# Editing a nanobody against MsrB

The target is peptide methionine sulfoxide reductase MsrB from Pseudomonadota.

Target sequence: MPRKIEKTDAEWREMLDPEQHRVARLKGTEAPYTGAYWNVWDAGQYHCLCCGAELFDASAKFDAGCGWPSFSAPAVAENVEEIEDFSHGMYRIEVVCQHCGAHLGHVFDDGPAPTGQRYCINSASIKLDKK

Starting nanobody, numbered sequentially along the chain: QLQLQESGPGLVKPSETLSLTCTVSGGSISIEGDLWSWIRQPPGKGLEWIGHIDDDGSTLYNPSLKNRVTISVDTSKNQFSLKLSSVTAADTAVYYCARINIYLERRESRGQGTLVTVSS

This is the structural model for those sequences.
């Protein structure tokens, strides 16, 4: 399906700082422990930094011990797209904002019960709206 | 199985330099995607990231500490090290070295930790 929000790379560069653009638009990964949210436990909702779509809720956030914010499930499953990723000689599942295509991170099957999932998300691609 | 072990003095005087070494065994430091990291936990507080060095020798440091931190690697000894200058009592903590893989977005290995006390 087409994205609900489409912009040129130049338009995204004007809206985003260089690290946000590198991560959210160019599929970079923020360095562990450097992002805004790996150690933030306030209640609230995490939205796509680029387009504002609701992606994760703090109630699903858990401490994976790895230096990135981690979630056991999305808050709105239809706002998250999962895409096969064969880069770096590996098989991974990329997690993307369904609305605007922002790179969010990856999902792994080594997460906690009951979902068994670990959505490992870049802080640079999301914004917390605290309750 | 790759293993990490911290070593260095457990007591450092104020204003001196804290110096720790992490010895890596069972594998090589030069694996792509690995970030050779130092983290610490002050007594009664949460974890604080100090910095890391990648396989190319590029470093990244915690901005609140960056003018006091040096991380380096010695590939001939398969070791990486931390130097933290001008220490105060606030630098008393358990120090950990860790291997974090950026592609798996996962901490692959961590040392057992070593307590460093800054005291007269």
């Amino acid at each position: 399906m087409p994205r609900k929000i489409e912009k040129t790379d130049a338009e995204w560069r004007e809206m985003l700082d260089p690290e946000q653009h590198r991560v959210a638009r160019l599929k970079g990964t923020e360095a562990p422990y450097t992002g805004a949210y790996w150690n933030v436990w306030d209640a609230g909702q995490y939205h796509c930094l680029c387009c504002g779509a609701e992606l994760f809720d703090a109630s699903a956030k858990f401490d994976a011990g790895c230096g990135w914010p981690s979630f056991s499930a999305p808050a709105v499953a239809e706002n998250v797209e999962e895409i096969e990723d064969f880069s770096h000689g590996m098989y991974r599942i990329e997690v993307v904002c369904q609305h605007c295509g922002a790179h969010l991170g990856h999902v792994f099957d080594d997460g906690p019960a009951p979902t068994g999932q670990r959505y490992c998300i870049n802080s640079a691609s999301i914004k917390l709206d605290k309750k | 199985q790759l293993q990490l072990q911290e070593s260095g003095p457990g007591l450092v005087k104020p204003s001196e330099t804290l110096s720790l070494t992490c010895t890596v065994s069972g594998g090589s430091i030069s694996i792509e995607g690995d970030l050779w990291s130092w983290i610490r936990q002050p007594p009664g507080k949460g974890l604080e990231w100090i910095g890391h060095i990648d396989d190319d020798g590029s470093t990244l440091y915690n901005p609140s500490l960056k003018n006091r931190v040096t991380i380096s690697v010695d590939t001939s000894k398969n070791q990486f090290s931390l130097k933290l200058s001008s220490v105060t009592a606030a630098d008393t903590a358990v120090y950990y070295c860790a291997r974090i893989n950026i592609y798996l977005e996962r901490r692959e290995s961590r040392g057992q930790g070593t307590l460093v006390t800054v005291s007269s």

All structures and outcomes here are computed predictions, untested by experiment.

## Leucine 35 to methionine, isoleucine 100 to glutamate, tyrosine 103 to asparagine

What happens when the binder takes methionine in CDR1 and more polar residues in CDR3?

The mutant greatly underperforms the starting design in silico, so the start remains the incumbent, the design each mutant is built from until one surpasses it. Originally, binder Leu35 rests on target Pro32, and Ile100 on target Pro32, Tyr33 and Trp68. Binder Tyr103 lies against target His88 and Met90, its backbone hydrogen-bonded to Arg92. The mutant cannot be placed reliably, perhaps because charged and polar groups suit these largely nonpolar surfaces poorly.

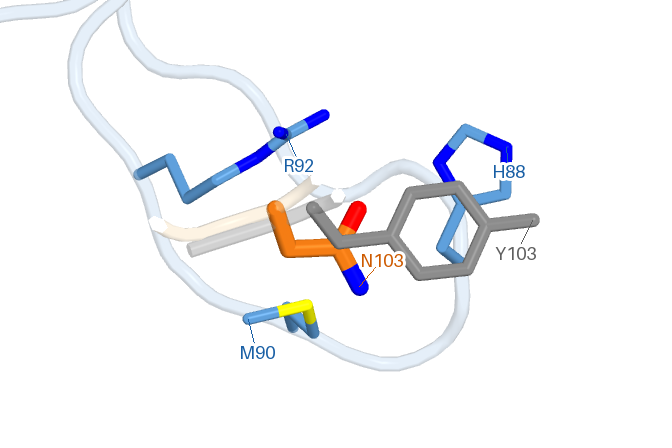
Tyrosine 103 to asparagine, laid onto the earlier pose, with the old side chain gray, the new one orange and target His88, Met90 and Arg92 blue. Dashes in these pictures mark polar contacts in a single prediction; some don't hold up in repeat predictions, and the text doesn't count them.

## Arginine 106 to methionine

How does the binder fare with a neutral residue at this CDR3 position?

It underperforms the incumbent in silico by a wide margin. Binder Arg106 forms a salt bridge with target Asp110, which methionine cannot do, and the mutant has no dependable pose. The bridge seems to outweigh any repulsion from nearby target Arg118.

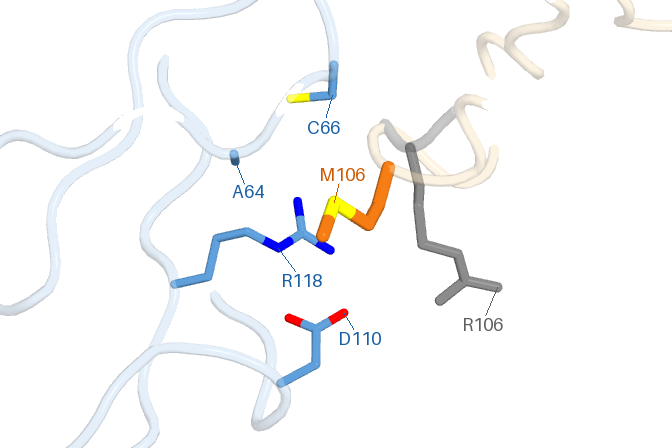
Arginine 106 to methionine, with target Asp110 and Arg118.

## Isoleucine 102 to leucine, tyrosine 103 to phenylalanine, arginine 106 to asparagine

What do these CDR3 edits do together?

In silico, the mutant underperforms badly. In the incumbent, Ile102 meets target Thr29, Tyr103 meets target His88 and Met90, and Arg106 pairs with target Asp110. The new contacts are too uncertain to read. Losing the salt bridge is a plausible cause, given the previous mutant, though the other edits may contribute.

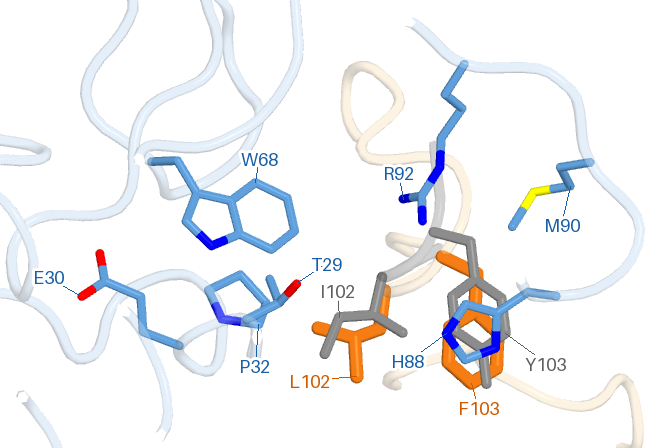
Tyrosine 103 to phenylalanine and isoleucine 102 to leucine, with target Thr29, His88 and Met90.

## Isoleucine 100 to asparagine, isoleucine 102 to tyrosine

How do an amide and an aromatic ring compare with these CDR3 isoleucines?

The mutant underperforms heavily in silico and finds no convincing position on the target. Asparagine may be too polar for target Pro32, Tyr33 and Trp68, or tyrosine too bulky beside target Thr29. The effects cannot be separated here.

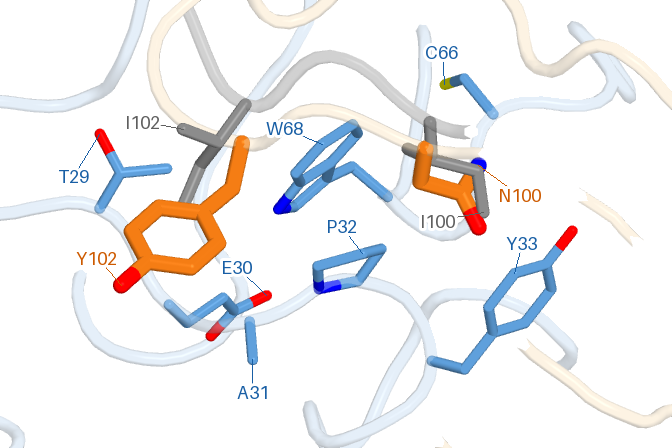
Isoleucine 100 to asparagine and isoleucine 102 to tyrosine, with target Thr29, Pro32, Tyr33 and Trp68.

## Asparagine 101 to serine, glutamate 105 to leucine

What follows from shortening one CDR3 side chain and making another nonpolar?

This mutant outperforms the incumbent in silico, and both edits carry forward. Binder residue 101 only grazes target Trp68, before and after. Binder Glu105 sits against target Trp68, His106, Phe108 and Cys120, with a hydrogen bond to His106. Leucine gives up His106 but keeps the rest, along with a backbone hydrogen bond to target Arg118. This aromatic pocket probably prefers a nonpolar occupant to a charge, although the serine may share the credit.

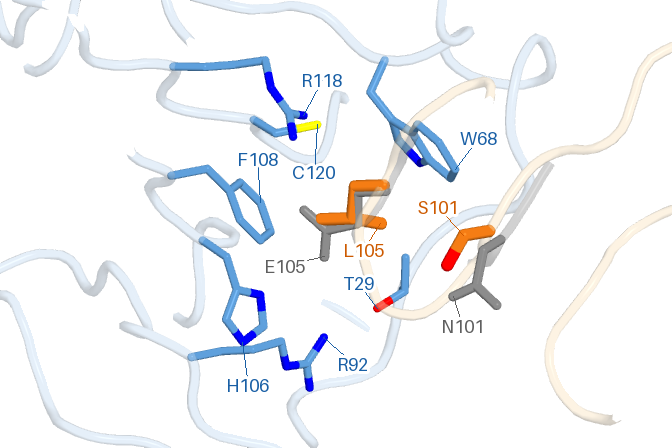
Glutamate 105 to leucine and asparagine 101 to serine, with target Trp68, His106, Phe108 and Cys120.

## Leucine 104 to isoleucine

Does the branch point of this CDR3 side chain matter?

Yes: the mutant greatly underperforms in silico. Binder residue 104 keeps its backbone hydrogen bond to target Arg118, but its side chain moves from target Met90 to Phe108. Binder Ile102 also loses the contact it makes with target Trp68 in the incumbent. Branching next to the backbone may alter how the loop sits.

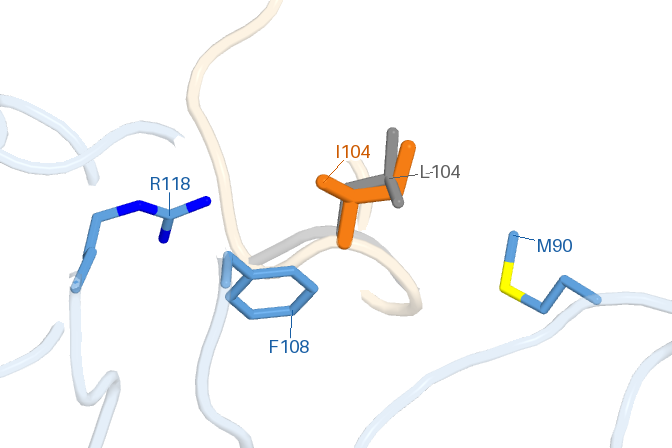
Leucine 104 to isoleucine, with target Met90, Phe108 and Arg118.

## Leucine 104 to methionine, leucine 105 to serine, arginine 106 to histidine

What if these CDR3 neighbours all change at once?

The result underperforms the incumbent in silico. The binder shifts, and its Met104 takes over target Trp68, Phe108 and Cys120 from residue 105. Binder Ser105 and His106 only brush the target, and the salt bridge is gone.

Elsewhere, binder Leu47 gains target Trp38 and Ile100 gains target Cys66, while Ile102 leaves target Thr29 and Trp68. Binder Arg107 moves its hydrogen bond from the backbone of target Gly65 to that of Asp110. The rearrangement suggests that the pocket draws in whichever hydrophobic side chain is available.

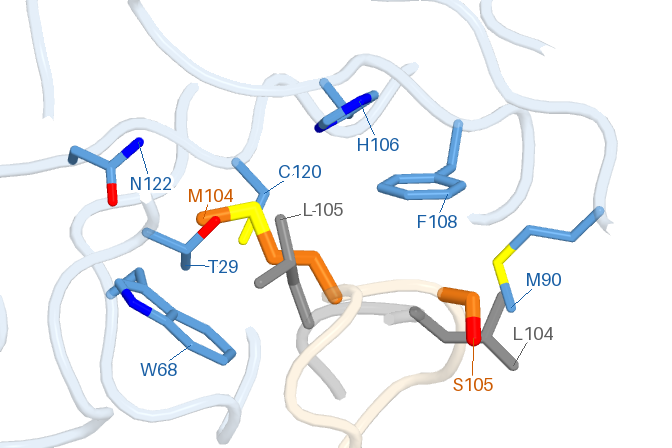
Leucine 104 to methionine and leucine 105 to serine, with target Trp68, Met90, Phe108 and Cys120.

## Leucine 105 to methionine

How does an unbranched side chain do at this CDR3 position?

The mutant outperforms in silico and becomes the incumbent. Binder Met105 keeps target Trp68, Cys120 and the backbone bond to Arg118, and reaches Thr29 in place of Phe108. Binder Ile102 loses target Trp68. The longer, more flexible chain probably fits the pocket better, which is plausible for an enzyme that acts on oxidized methionine.

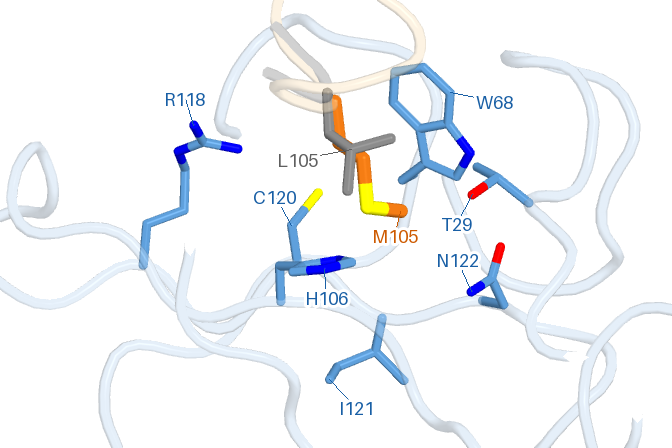
Leucine 105 to methionine, with target Thr29, Trp68, Arg118 and Cys120.

## Glycine 57 to glutamate, tyrosine 103 to phenylalanine

What comes of adding a charge to CDR2 and removing a hydroxyl from CDR3?

The mutant roughly matches the incumbent in silico and is not kept. Binder residue 57 has no lasting target contact in either form. Binder Phe103 lacks the hydrogen bond that the incumbent's tyrosine makes to target His88, yet still lies against His88 and Met90 and keeps the backbone bond to Arg92. The hydroxyl appears dispensable.

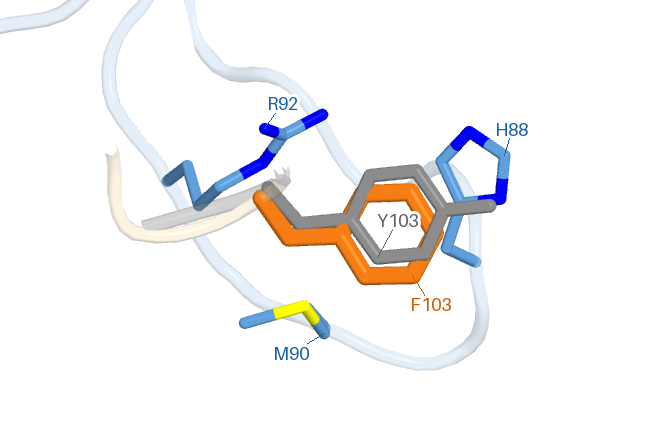
Tyrosine 103 to phenylalanine, with target His88, Met90 and Arg92.

## Isoleucine 29 to leucine, tyrosine 103 to phenylalanine, arginine 107 to methionine

How does the same phenylalanine fare alongside a CDR1 edit and another in CDR3?

In silico this combination outperforms the incumbent, and all three edits carry forward. Binder Phe103 again keeps its packing and backbone bond, and neither residue at binder position 29 engages the target steadily. Binder Arg107's hydrogen bond to the backbone of target Gly65 gives way to methionine's glancing contact with target Tyr33, Gly65 and Cys66. These contacts do not explain the gain, and no single edit can claim it.

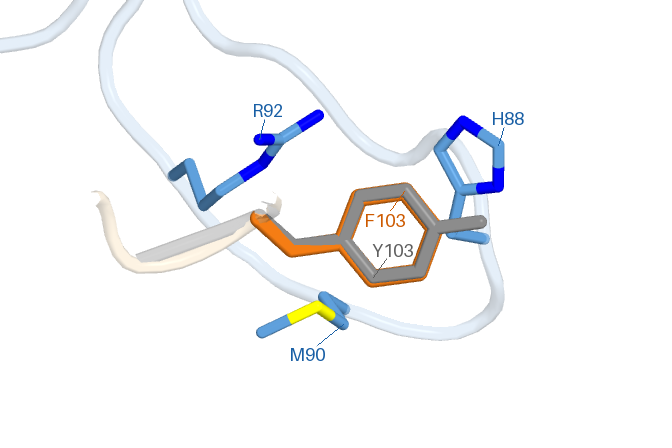
Tyrosine 103 to phenylalanine, beside target His88, Met90 and Arg92.

## Isoleucine 102 to arginine, phenylalanine 103 to tryptophan

What is the effect of larger side chains at these CDR3 positions?

The mutant underperforms in silico. Binder residue 102 still meets target Thr29, and residue 103 retains target His88, Met90 and Arg92. Added bulk or charge could be responsible, but the unchanged contacts leave the cause open.

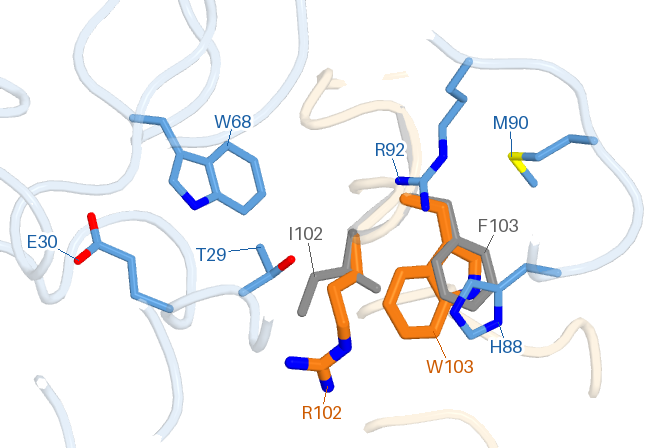
Phenylalanine 103 to tryptophan and isoleucine 102 to arginine, with target Thr29, His88 and Met90.

## Leucine 60 to tyrosine

What does an aromatic ring do at this CDR2 position?

With it, the binder underperforms the incumbent in silico. Binder Leu60 lightly touches target Ala31 and Thr34, whereas tyrosine makes no consistent contact. The smaller leucine may sit more easily at this edge of the interface.

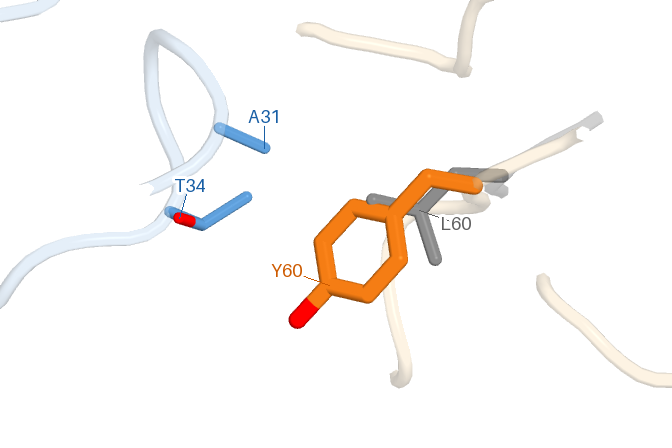
Leucine 60 to tyrosine, with target Ala31 and Thr34.

## Isoleucine 100 to valine, phenylalanine 103 to serine

What is the effect of smaller side chains at these CDR3 positions?

By a large margin, the mutant underperforms in silico. Binder Val100 holds target Pro32 and Trp68 but no longer reaches Tyr33. Binder Ser103 keeps target Met90 and the backbone bond to Arg92 but loses His88. Thinner packing at both sites is the likely cost.

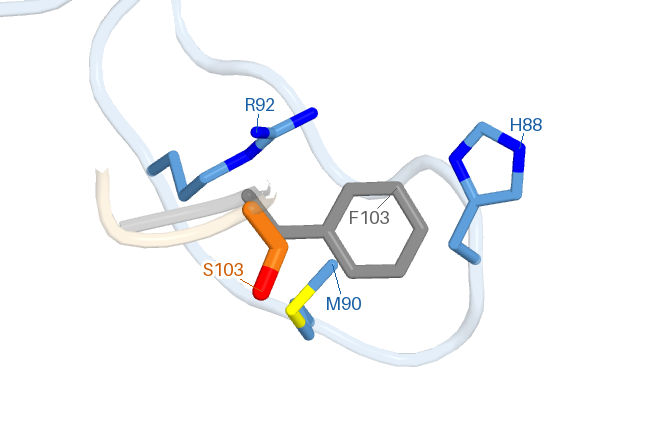
Phenylalanine 103 to serine, with target His88, Met90 and Arg92.

## Methionine 105 to isoleucine, methionine 107 to lysine

What happens when both CDR3 methionines are replaced?

The mutant underperforms severely in silico, and its placement is unresolved. In the incumbent, Met105 nestles against target Thr29, Trp68 and Cys120, while Met107 only skims the surface. Isoleucine's branch near the backbone may fit the pocket poorly, though lysine could also be at fault.

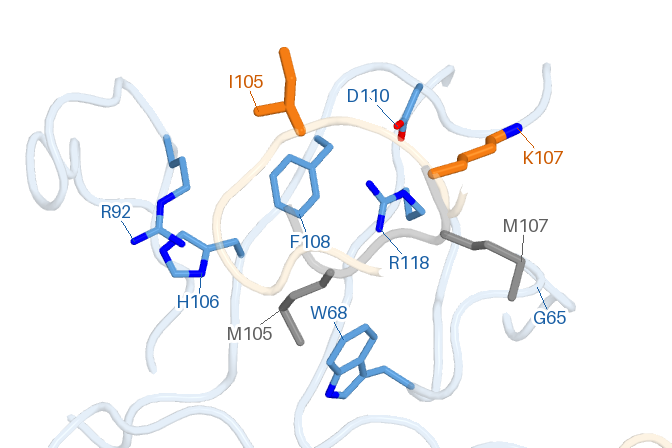
Methionine 105 to isoleucine and methionine 107 to lysine, laid onto the earlier pose, with target Gly65, Trp68, Phe108 and Arg118.

## Phenylalanine 103 to threonine, methionine 105 to valine, methionine 107 to aspartate

How does CDR3 respond to shorter side chains, one of them acidic?

In silico, this mutant falls far short, underperforming the incumbent with no trustworthy pose. Threonine lacks the ring that meets target His88, valine may reach too little of the pocket by target Trp68, and aspartate adds a charge near target Tyr33. Any of these could contribute.

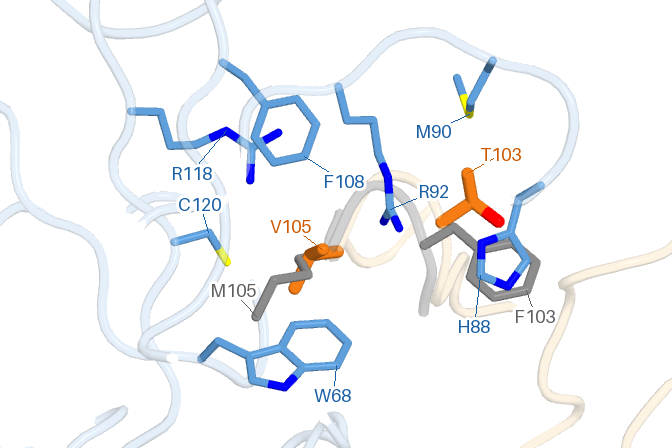
Methionine 105 to valine and phenylalanine 103 to threonine, with target Trp68, His88, Met90 and Cys120.

## Phenylalanine 103 to serine

What does this CDR3 edit do alone?

It underperforms the incumbent in silico. Binder Ser103 again loses target His88 while keeping Met90 and the backbone bond to Arg92, suggesting that the ring's packing matters. The drop is smaller than when valine 100 accompanies it, so shortening binder Ile100 probably carries its own cost.

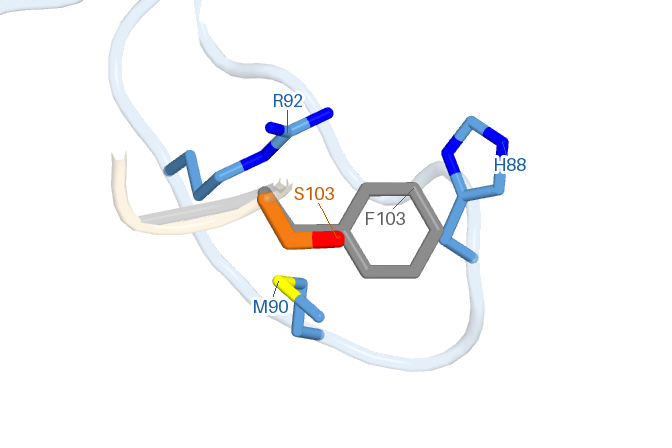
Phenylalanine 103 to serine, beside target His88, Met90 and Arg92.

## Phenylalanine 103 to tyrosine, methionine 107 to phenylalanine

What if CDR3 regains its tyrosine and takes another ring?

The mutant underperforms in silico. Binder Tyr103 restores the hydrogen bond to target His88, and Phe107 settles against target Tyr33, Gly65 and Cys66, which methionine only brushes. The contacts do not account for the loss, a reminder that adding contacts need not improve a design.

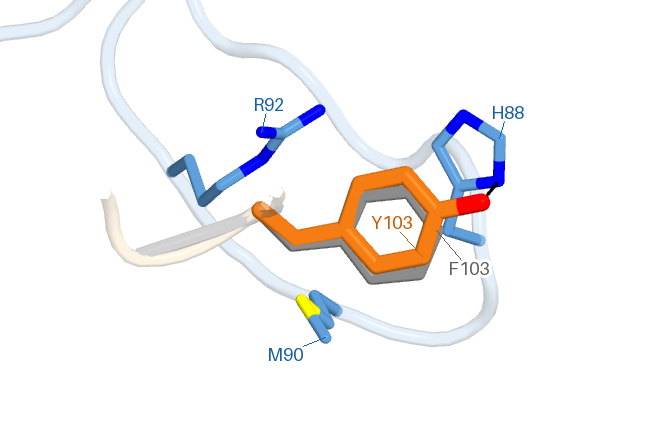
Phenylalanine 103 to tyrosine, with target His88, Met90 and Arg92.

## Which edits does the final design carry?

The best design carries isoleucine 29 to leucine, asparagine 101 to serine, tyrosine 103 to phenylalanine, glutamate 105 to methionine (by way of leucine) and arginine 107 to methionine. It far outperforms the start in silico, and its interface is predicted with confidence.

Final sequence: QLQLQESGPGLVKPSETLSLTCTVSGGSLSIEGDLWSWIRQPPGKGLEWIGHIDDDGSTLYNPSLKNRVTISVDTSKNQFSLKLSSVTAADTAVYYCARISIFLMRMESRGQGTLVTVSS

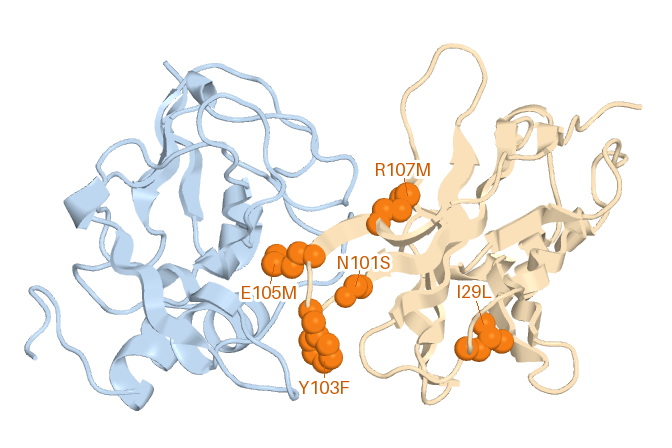
The whole final complex, with the target pale blue, the binder pale orange and side chains that differ from the start as orange spheres.

## What does this target want from a binder?

The predictions favor a largely hydrophobic CDR3, held by backbone hydrogen bonds to target Arg92 and Arg118. At binder position 105, they favor flexible, unbranched methionine against target Thr29, Trp68 and Cys120. At 103, they favor a phenylalanine or tyrosine ring against target His88 and Met90, with no evident need for the hydroxyl. They also favor leucine at 104 on target Met90 and arginine at 106 paired with target Asp110.

Binder Ile100 covers target Pro32, Tyr33 and Trp68, and Ile102 meets target Thr29. Binder Leu35 and the unedited framework residues Ile39 and Trp49 complete the modelled packing on target Pro32 through Thr34.

The predictions argue most directly against methionine at binder position 106, isoleucine at 104, serine at 103 and tyrosine at 60. Less certainly, because the edits come in groups, they disfavor polar or shorter residues at 100, bulky ones at 102, and charged, small or beta-branched ones at 105.